# Designing a minibinder for an octopus ankyrin repeat protein

A phenylalanine on a target helix, ringed by the binder's hydrophobic side chains, marks this site on the octopus ankyrin repeat domain-containing protein 46-like.

Target sequence, possibly a single domain: MKWLLGVLHLEYSVFLQDMDIKKIKEKIESGDIEGAKSMIESRSDRINLRDSNGKTYLMAASAEGNIVLINLLIDAGADLDKRDTRGRTAFYHAVFG

Starting 94-residue minibinder: SEAREALKEARDEAAEELAEEFPSLSPNLIRDAAEILAALRGLPFETEDGEEVRLSDIEEEELDEREEFARSLLAGNPELLKAFEKIFDEAVAQ

Predicted structure:
């Protein structure tokens, strides 16, 4: 029973992390910019987290051209100087995708 | 190869130009700016998947969109925005 709860907790934590970014994008698409901003600000201590490829949320937003998300991430303290595993910043991703 | 060495030299030259003109920009940002300048001068760049492409292979409407994305990203970094605008104005003038 304990291992089952451990598995459910891990999946729940991963799911919440993915849900947060999807929810933020959904709020932007529906026009709830203040809601999206509030969600981003609640995560400001994790704003510069990097995935296994070294990519930040700012790099992903820049690659997909999500201008509203770019601006909200920058306002929340996203660091333009972070590099992915290939040494590229969000600036590269904004131009080259 | 000779082509890869020539590309490296062109990017290194662009980086030296940009670092001299914009000395407060970080090396990470100078490197990316240099790759953009080289691409606008007609040199190939590498996609995330490792494919070699040229900006001439991309439609003008998409390039205009990418410029807007970059301007939004750079709005809070006035020195980098100045560098980007100089690079892009040079390319349009050609």
């Amino acid at each position: 029973m304990k291992w089952l709860l451990g598995v459910l907790h891990l999946e729940y934590s991963v799911f919440l992390q993915d849900m947060d970014i999807k929810k933020i994008k959904e709020k932007i698409e529906s026009g709830d910019i203040e809601g999206a901003k509030s969600m981003i600000e609640s995560r400001s201590d994790r704003i510069n987290l990097r995935d296994s490829n070294g990519k930040t949320y700012l790099m992903a937003a820049s690659a997909e051209g999500n201008i509203v998300l770019i601006n909200l991430l920058i306002d929340a303290g996203a660091d333009l100087d972070k590099r992915d595993t290939r040494g590229r910043t969000a600036f590269y991703h904004a131009v080259f995708g | 190869s000779e082509a890869r060495e020539a590309l490296k030299e062109a990017r290194d030259e662009a980086a030296e130009e940009l670092a001299e003109e914009f000395p407060s920009l970080s090396p990470n940002l100078i490197r990316d700016a240099a790759e953009i300048l080289a691409a606008l001068r007609g040199l190939p760049f590498e996609t995330e998947d490792g494919e070699e492409v040229r900006l001439s292979d991309i439609e003008e409407e998409e390039l205009d969109e990418r410029e807007e994305f970059a301007r939004s990203l750079l709005a809070g970094n006035p020195e980098l925005l100045k560098a980007f605008e100089k690079i892009f104005d040079e390319a349009v003038a050609q």

All structures here are computed, and each effect on binding is judged from a prediction rather than measured.

That phenylalanine, target F91, shares a helix with target Y92, V95 and F96, beside a polar loop carrying target D81, R83, R86 and R88. Each round mutates the running best, initially the starting design. Residues belong to the binder unless assigned to the target.

## The polar loop and hydrophobic face

Problem 1. N28, on helix 2, hydrogen-bonds to target R83 and the backbone of target D81. F45, on strand 1, rests against target F96. What does N28H/F45V do?

Solution. The pair is expected to hurt and is dropped. H28 keeps target R83 but loses target D81. V45 contacts target Y92 and F96, L55 reaches target F96, and E46 loses its salt bridge to target R86. The lost polar contacts may outweigh the added packing.

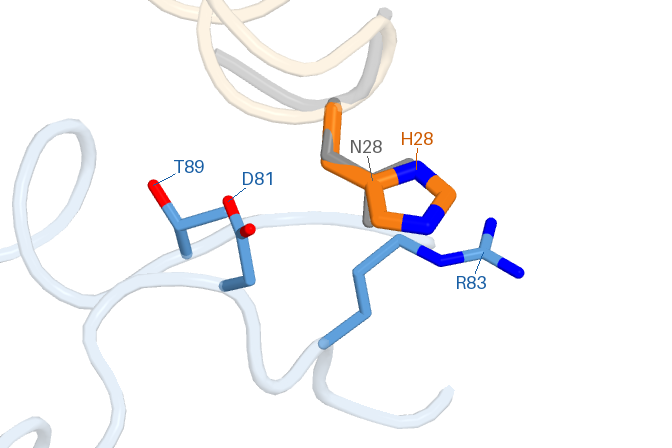
N28H near target D81, R83 and T89, with the old side chain gray, the new one orange and target residues blue. In every panel, a dashed line is a polar contact in that particular model; some don't hold up in repeat predictions, and the text doesn't count them.

Problem 2. On helix 3, F69 touches target G65 and I67, and S72 also meets target I67. R31, on helix 2, has no steady contact. How does R31G/F69K/S72E fare?

Solution. It is predicted to be strongly deleterious and is discarded. No reliable bound arrangement emerges. Charges probably suit the surface around target I67 poorly, and glycine may loosen helix 2.

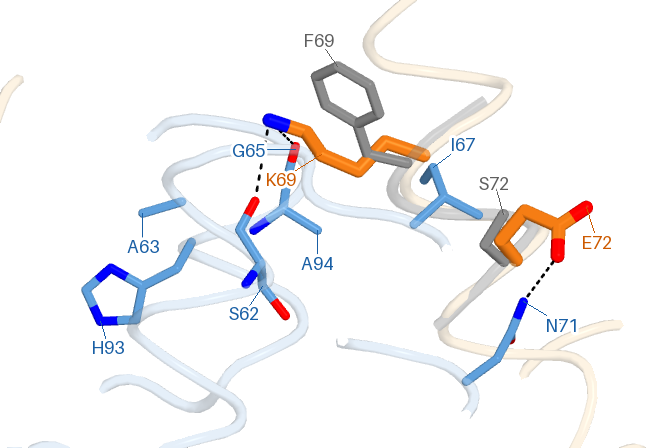
F69K and S72E near target G65, I67 and N71.

Problem 3. N28Q lengthens the amide side chain that bonds to target D81 and R83. What follows?

Solution. This mutation alone is expected to reduce affinity sharply, so N28 stays. The binder can no longer be placed with confidence. An extra methylene plausibly pushes the amide out of hydrogen-bonding position.

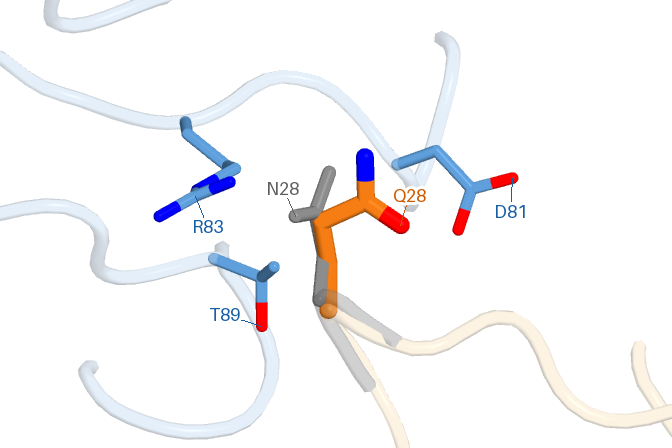
N28Q beside target D81, R83 and T89.

Problem 4. On helix 2, L29 lies against target L80 and T89, while D32 hydrogen-bonds to target T89 and touches target Y92. F84, on helix 4, meets target F91. What about L29M/D32L/F84W?

Solution. The set is expected to hurt badly and is rejected. The modelled complex becomes uncertain. Leucine cannot reproduce aspartate's hydrogen bonds, and tryptophan may crowd target F91, but no mutation is isolated.

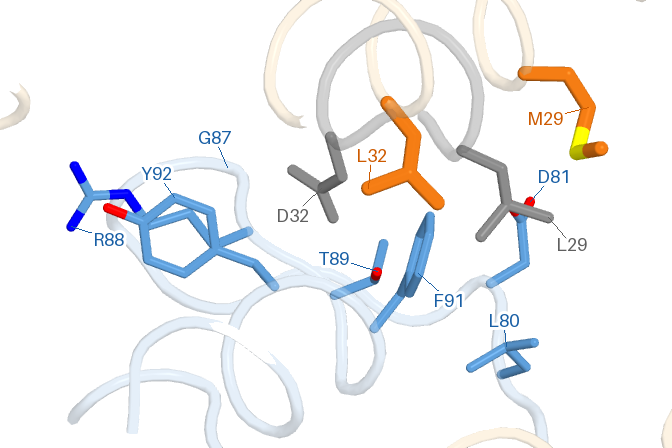
D32L and L29M overlaid on the earlier pose, near target L80, T89 and Y92.

Problem 5. Loop residue S26 hydrogen-bonds to target D81, and D32 engages both backbone and side chain of target T89. What does S26N/D32Q do?

Solution. A large loss of affinity is expected, and the running best stands. No dependable pose remains. Both replacements can still hydrogen-bond, so side-chain length or the charge of D32 may matter.

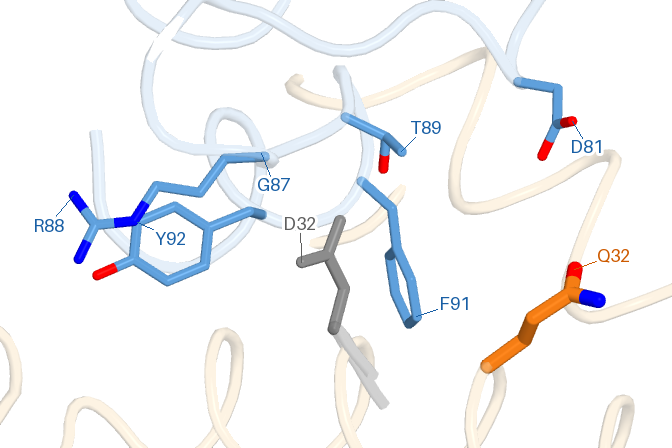
D32Q overlaid on the earlier pose, near target R88, T89 and Y92.

Problem 6. E35, on helix 2, lies along target Y92 and F96, while F84 contacts target F91. How does E35I/F84M compare?

Solution. The pair is predicted to be highly deleterious and is set aside. Its placement is unresolved. Branched isoleucine may fit poorly against the target's rings, or methionine may lack the packing surface of phenylalanine.

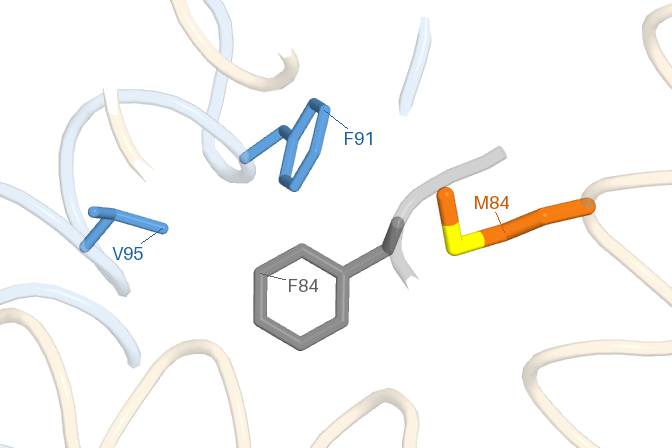
F84M overlaid on the earlier pose, beside target F91 and V95.

## Strand 1, its loop and the contacting helices

Problem 7. T47, on strand 1, only grazes target R86. What is the effect of T47N?

Solution. It is predicted to be neutral and is not adopted in this round. N47 gains a backbone hydrogen bond to target R86, apparently worth little here.

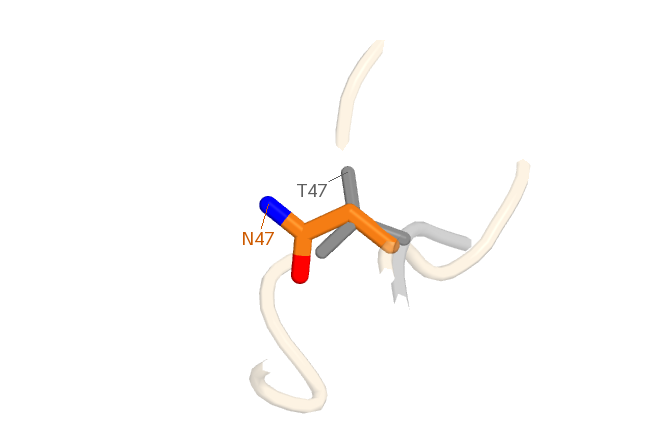
Close-up of T47N.

Problem 8. F69 covers target G65 and I67, while K86, on helix 4, has no lasting contact. What does F69E/K86R do?

Solution. It is expected to reduce affinity greatly, and neither mutation is kept. No trustworthy complex results. Variants with either charge at position 69 have now fared poorly, suggesting that this patch needs nonpolar cover.

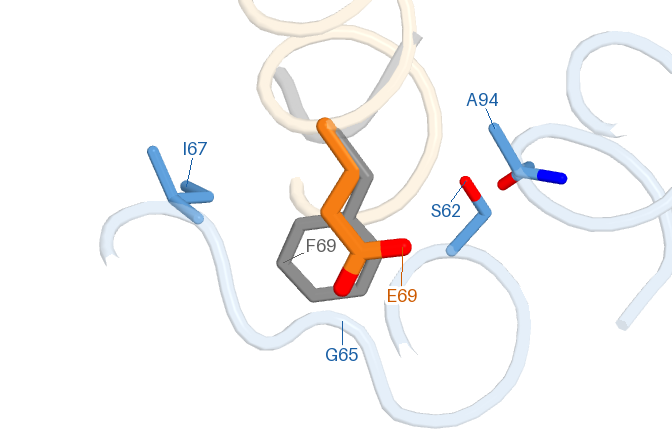
F69E near target S62, G65, I67 and A94.

Problem 9. Loop residue E48 forms a salt bridge with target K55, S72 touches target I67, and the binder's L80, on helix 4, meets target F91. What about E48D/S72T/L80P?

Solution. The set is predicted to be beneficial and becomes the running best. D48 pairs with target K55 and R88 and makes a backbone hydrogen bond to target R86, though it nears like-charged target D84. T72 spans target I67 and I70, while P80 has no steady contact.

Elsewhere, L29 gains target F91, L74 gains target L80, and R31 approaches like-charged target R83. E46 loses its bridge to target R86, and E68 leaves target I67. Better charge pairing and threonine's added methyl are plausible contributors, though neither is isolated.

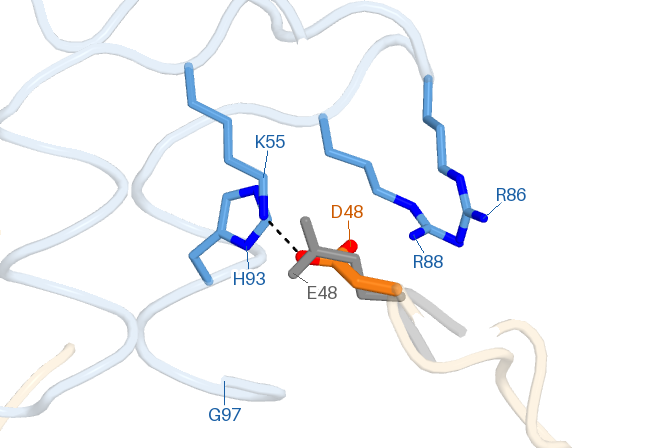
E48D among target K55, R86 and R88.

Problem 10. N28 bonds to target D81 and R83. L73, on helix 3, nestles among target L58, I70, L80, A90 and F91. How does N28Q/L73Y fare?

Solution. The pair is expected to hurt severely and is dropped. The binding geometry becomes uncertain. Given round 3, N28Q could suffice, so crowding by tyrosine is only a possibility.

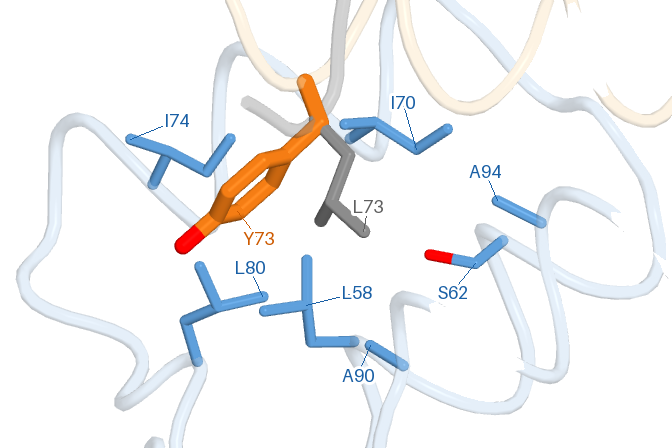
L73Y overlaid on the earlier pose, among target L58, I70, L80 and A90.

## Around helices 2 and 3

Problem 11. P27, on helix 2, makes no steady target contact. What does P27R change?

Solution. Affinity is expected to stay about the same, and proline remains. Arginine finds no stable partner either, which probably explains the indifference.

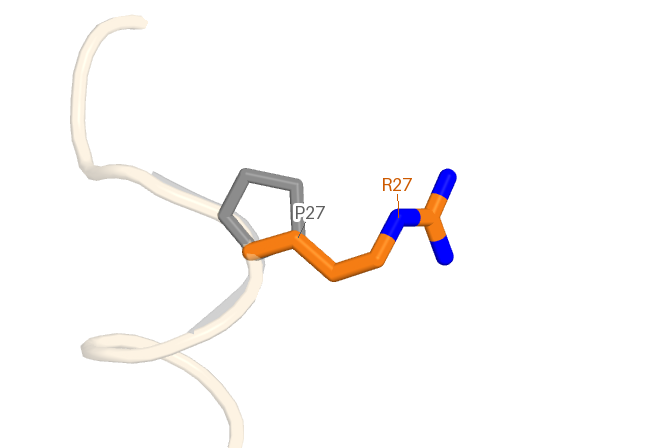
Close-up of P27R.

Problem 12. L40, further along helix 2, also lacks a steady contact. What does L40Y change?

Solution. It is expected to enhance affinity and joins the running best. Y40 still has no consistent target partner. N77 now meets target L80, and R31 trades proximity to target R83 for target R88, also positive. These contacts do not clearly explain the gain.

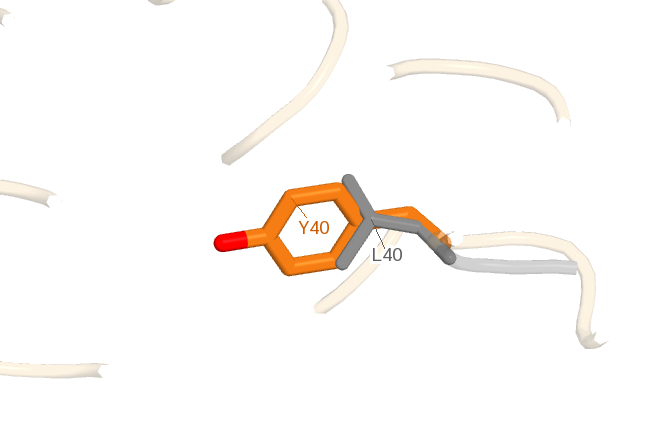
Close-up of L40Y.

Problem 13. T47 brushes target R86 and R88, while E67, on helix 3, has no regular contact. What follows from T47N/E67A?

Solution. The pair is expected to help, and both mutations carry forward. N47 makes a backbone hydrogen bond to target R86, and A67 remains unengaged. R31 moves away from target R88, and N77 loses its packing against target L80. Since T47N alone is neutral in round 7, the gain may involve alanine's helix preference or the changed background.

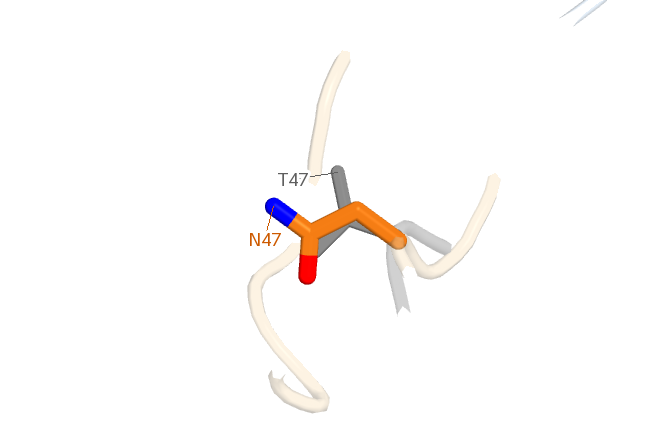
Close-up of T47N.

Problem 14. Loop residue D49 skims target R86, F69 covers target G65 and I67, and L73 fills the pocket beside target F91. What does D49K/F69Y/L73Q do?

Solution. The combination is predicted to be strongly deleterious, leaving the running best unchanged. No convincing pose is found. Burying polar glutamine is a likely cost, although the other mutations may contribute.

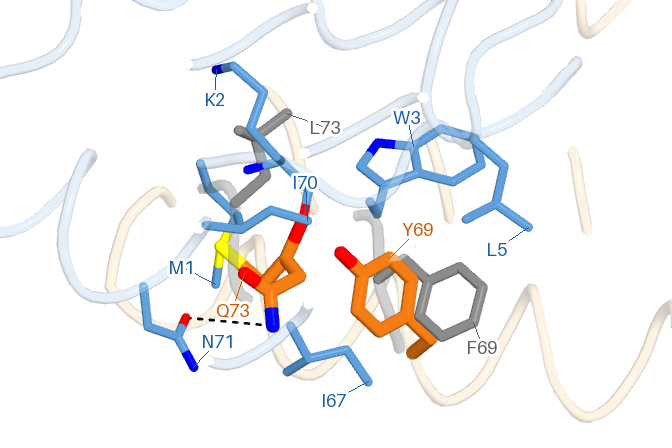
L73Q and F69Y with target residues including W3, I67, I70 and N71.

Problem 15. N28 bonds to target D81 and R83, A39 on helix 2 touches target F96, and loop residue N77 grazes target L80. How does N28Y/A39Q/N77H compare?

Solution. It is expected to reduce affinity markedly and is rejected. Each new side chain packs against its predecessor's partners, but the hydrogen bonds at position 28 vanish. So do the backbone bonds from E46 to target R88 and Y92, and from N47 to target R86. Packing seemingly cannot replace this network.

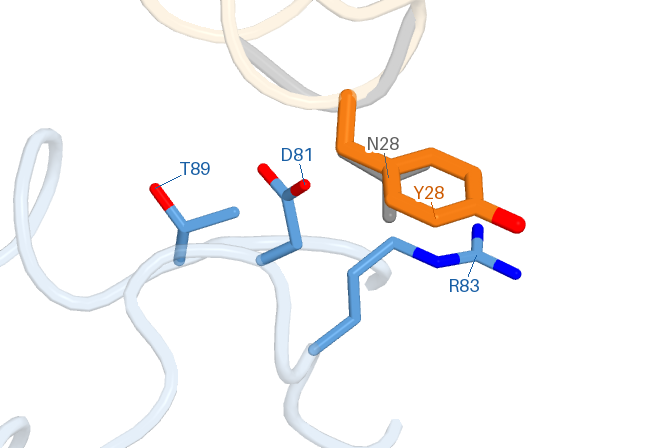
N28Y beside target D81, R83 and T89.

Problem 16. D57 sits in a loop without steady target contact. What does D57E do?

Solution. The mutation is predicted to be neutral and is not kept. E57 gains no contact and preserves the charge, so little probably changes at the interface.

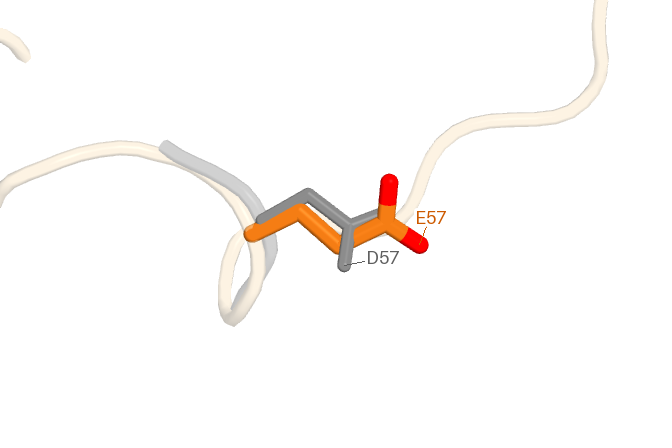
Close-up of D57E.

## The whole interface

The overall best comes from round 13 and carries L40Y/T47N/E48D/E67A/S72T/L80P. Its interface is confidently modelled, and it is predicted to bind far better than the starting design.

Final sequence: SEAREALKEARDEAAEELAEEFPSLSPNLIRDAAEILAAYRGLPFENDDGEEVRLSDIEEEELDERAEFARTLLAGNPEPLKAFEKIFDEAVAQ

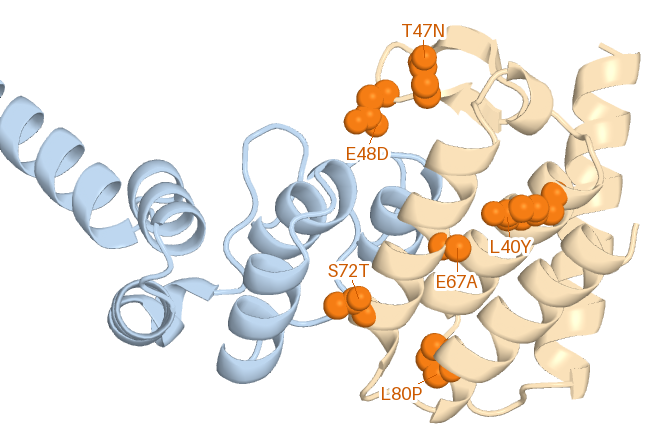
The final complex, with the target pale blue, the binder pale orange and side chains that differ from the start as orange spheres.

The predictions favor nonpolar cover around target F91, V95 and F96, supplied by L29, I36, F45, L74 and F84. They also favor leucine in the pocket at position 73, with F69 and T72 over target I67. R66 hydrogen-bonds to the nearby target backbone, though no round tests it.

Along the target's polar loop, they favor short polar side chains: N28 for target D81 and R83, D32 for target T89, and D48 for target K55 and R88, supported by backbone bonds from strand 1. Of these side chains, only N28 is tested alone. Away from direct contact, tyrosine is favored at position 40 for unclear reasons.

The predictions argue against enlarging N28. On evidence from combined mutations, they also disfavor replacing D32 or F84, placing a charge at position 69, and putting polar or bulky groups at position 73.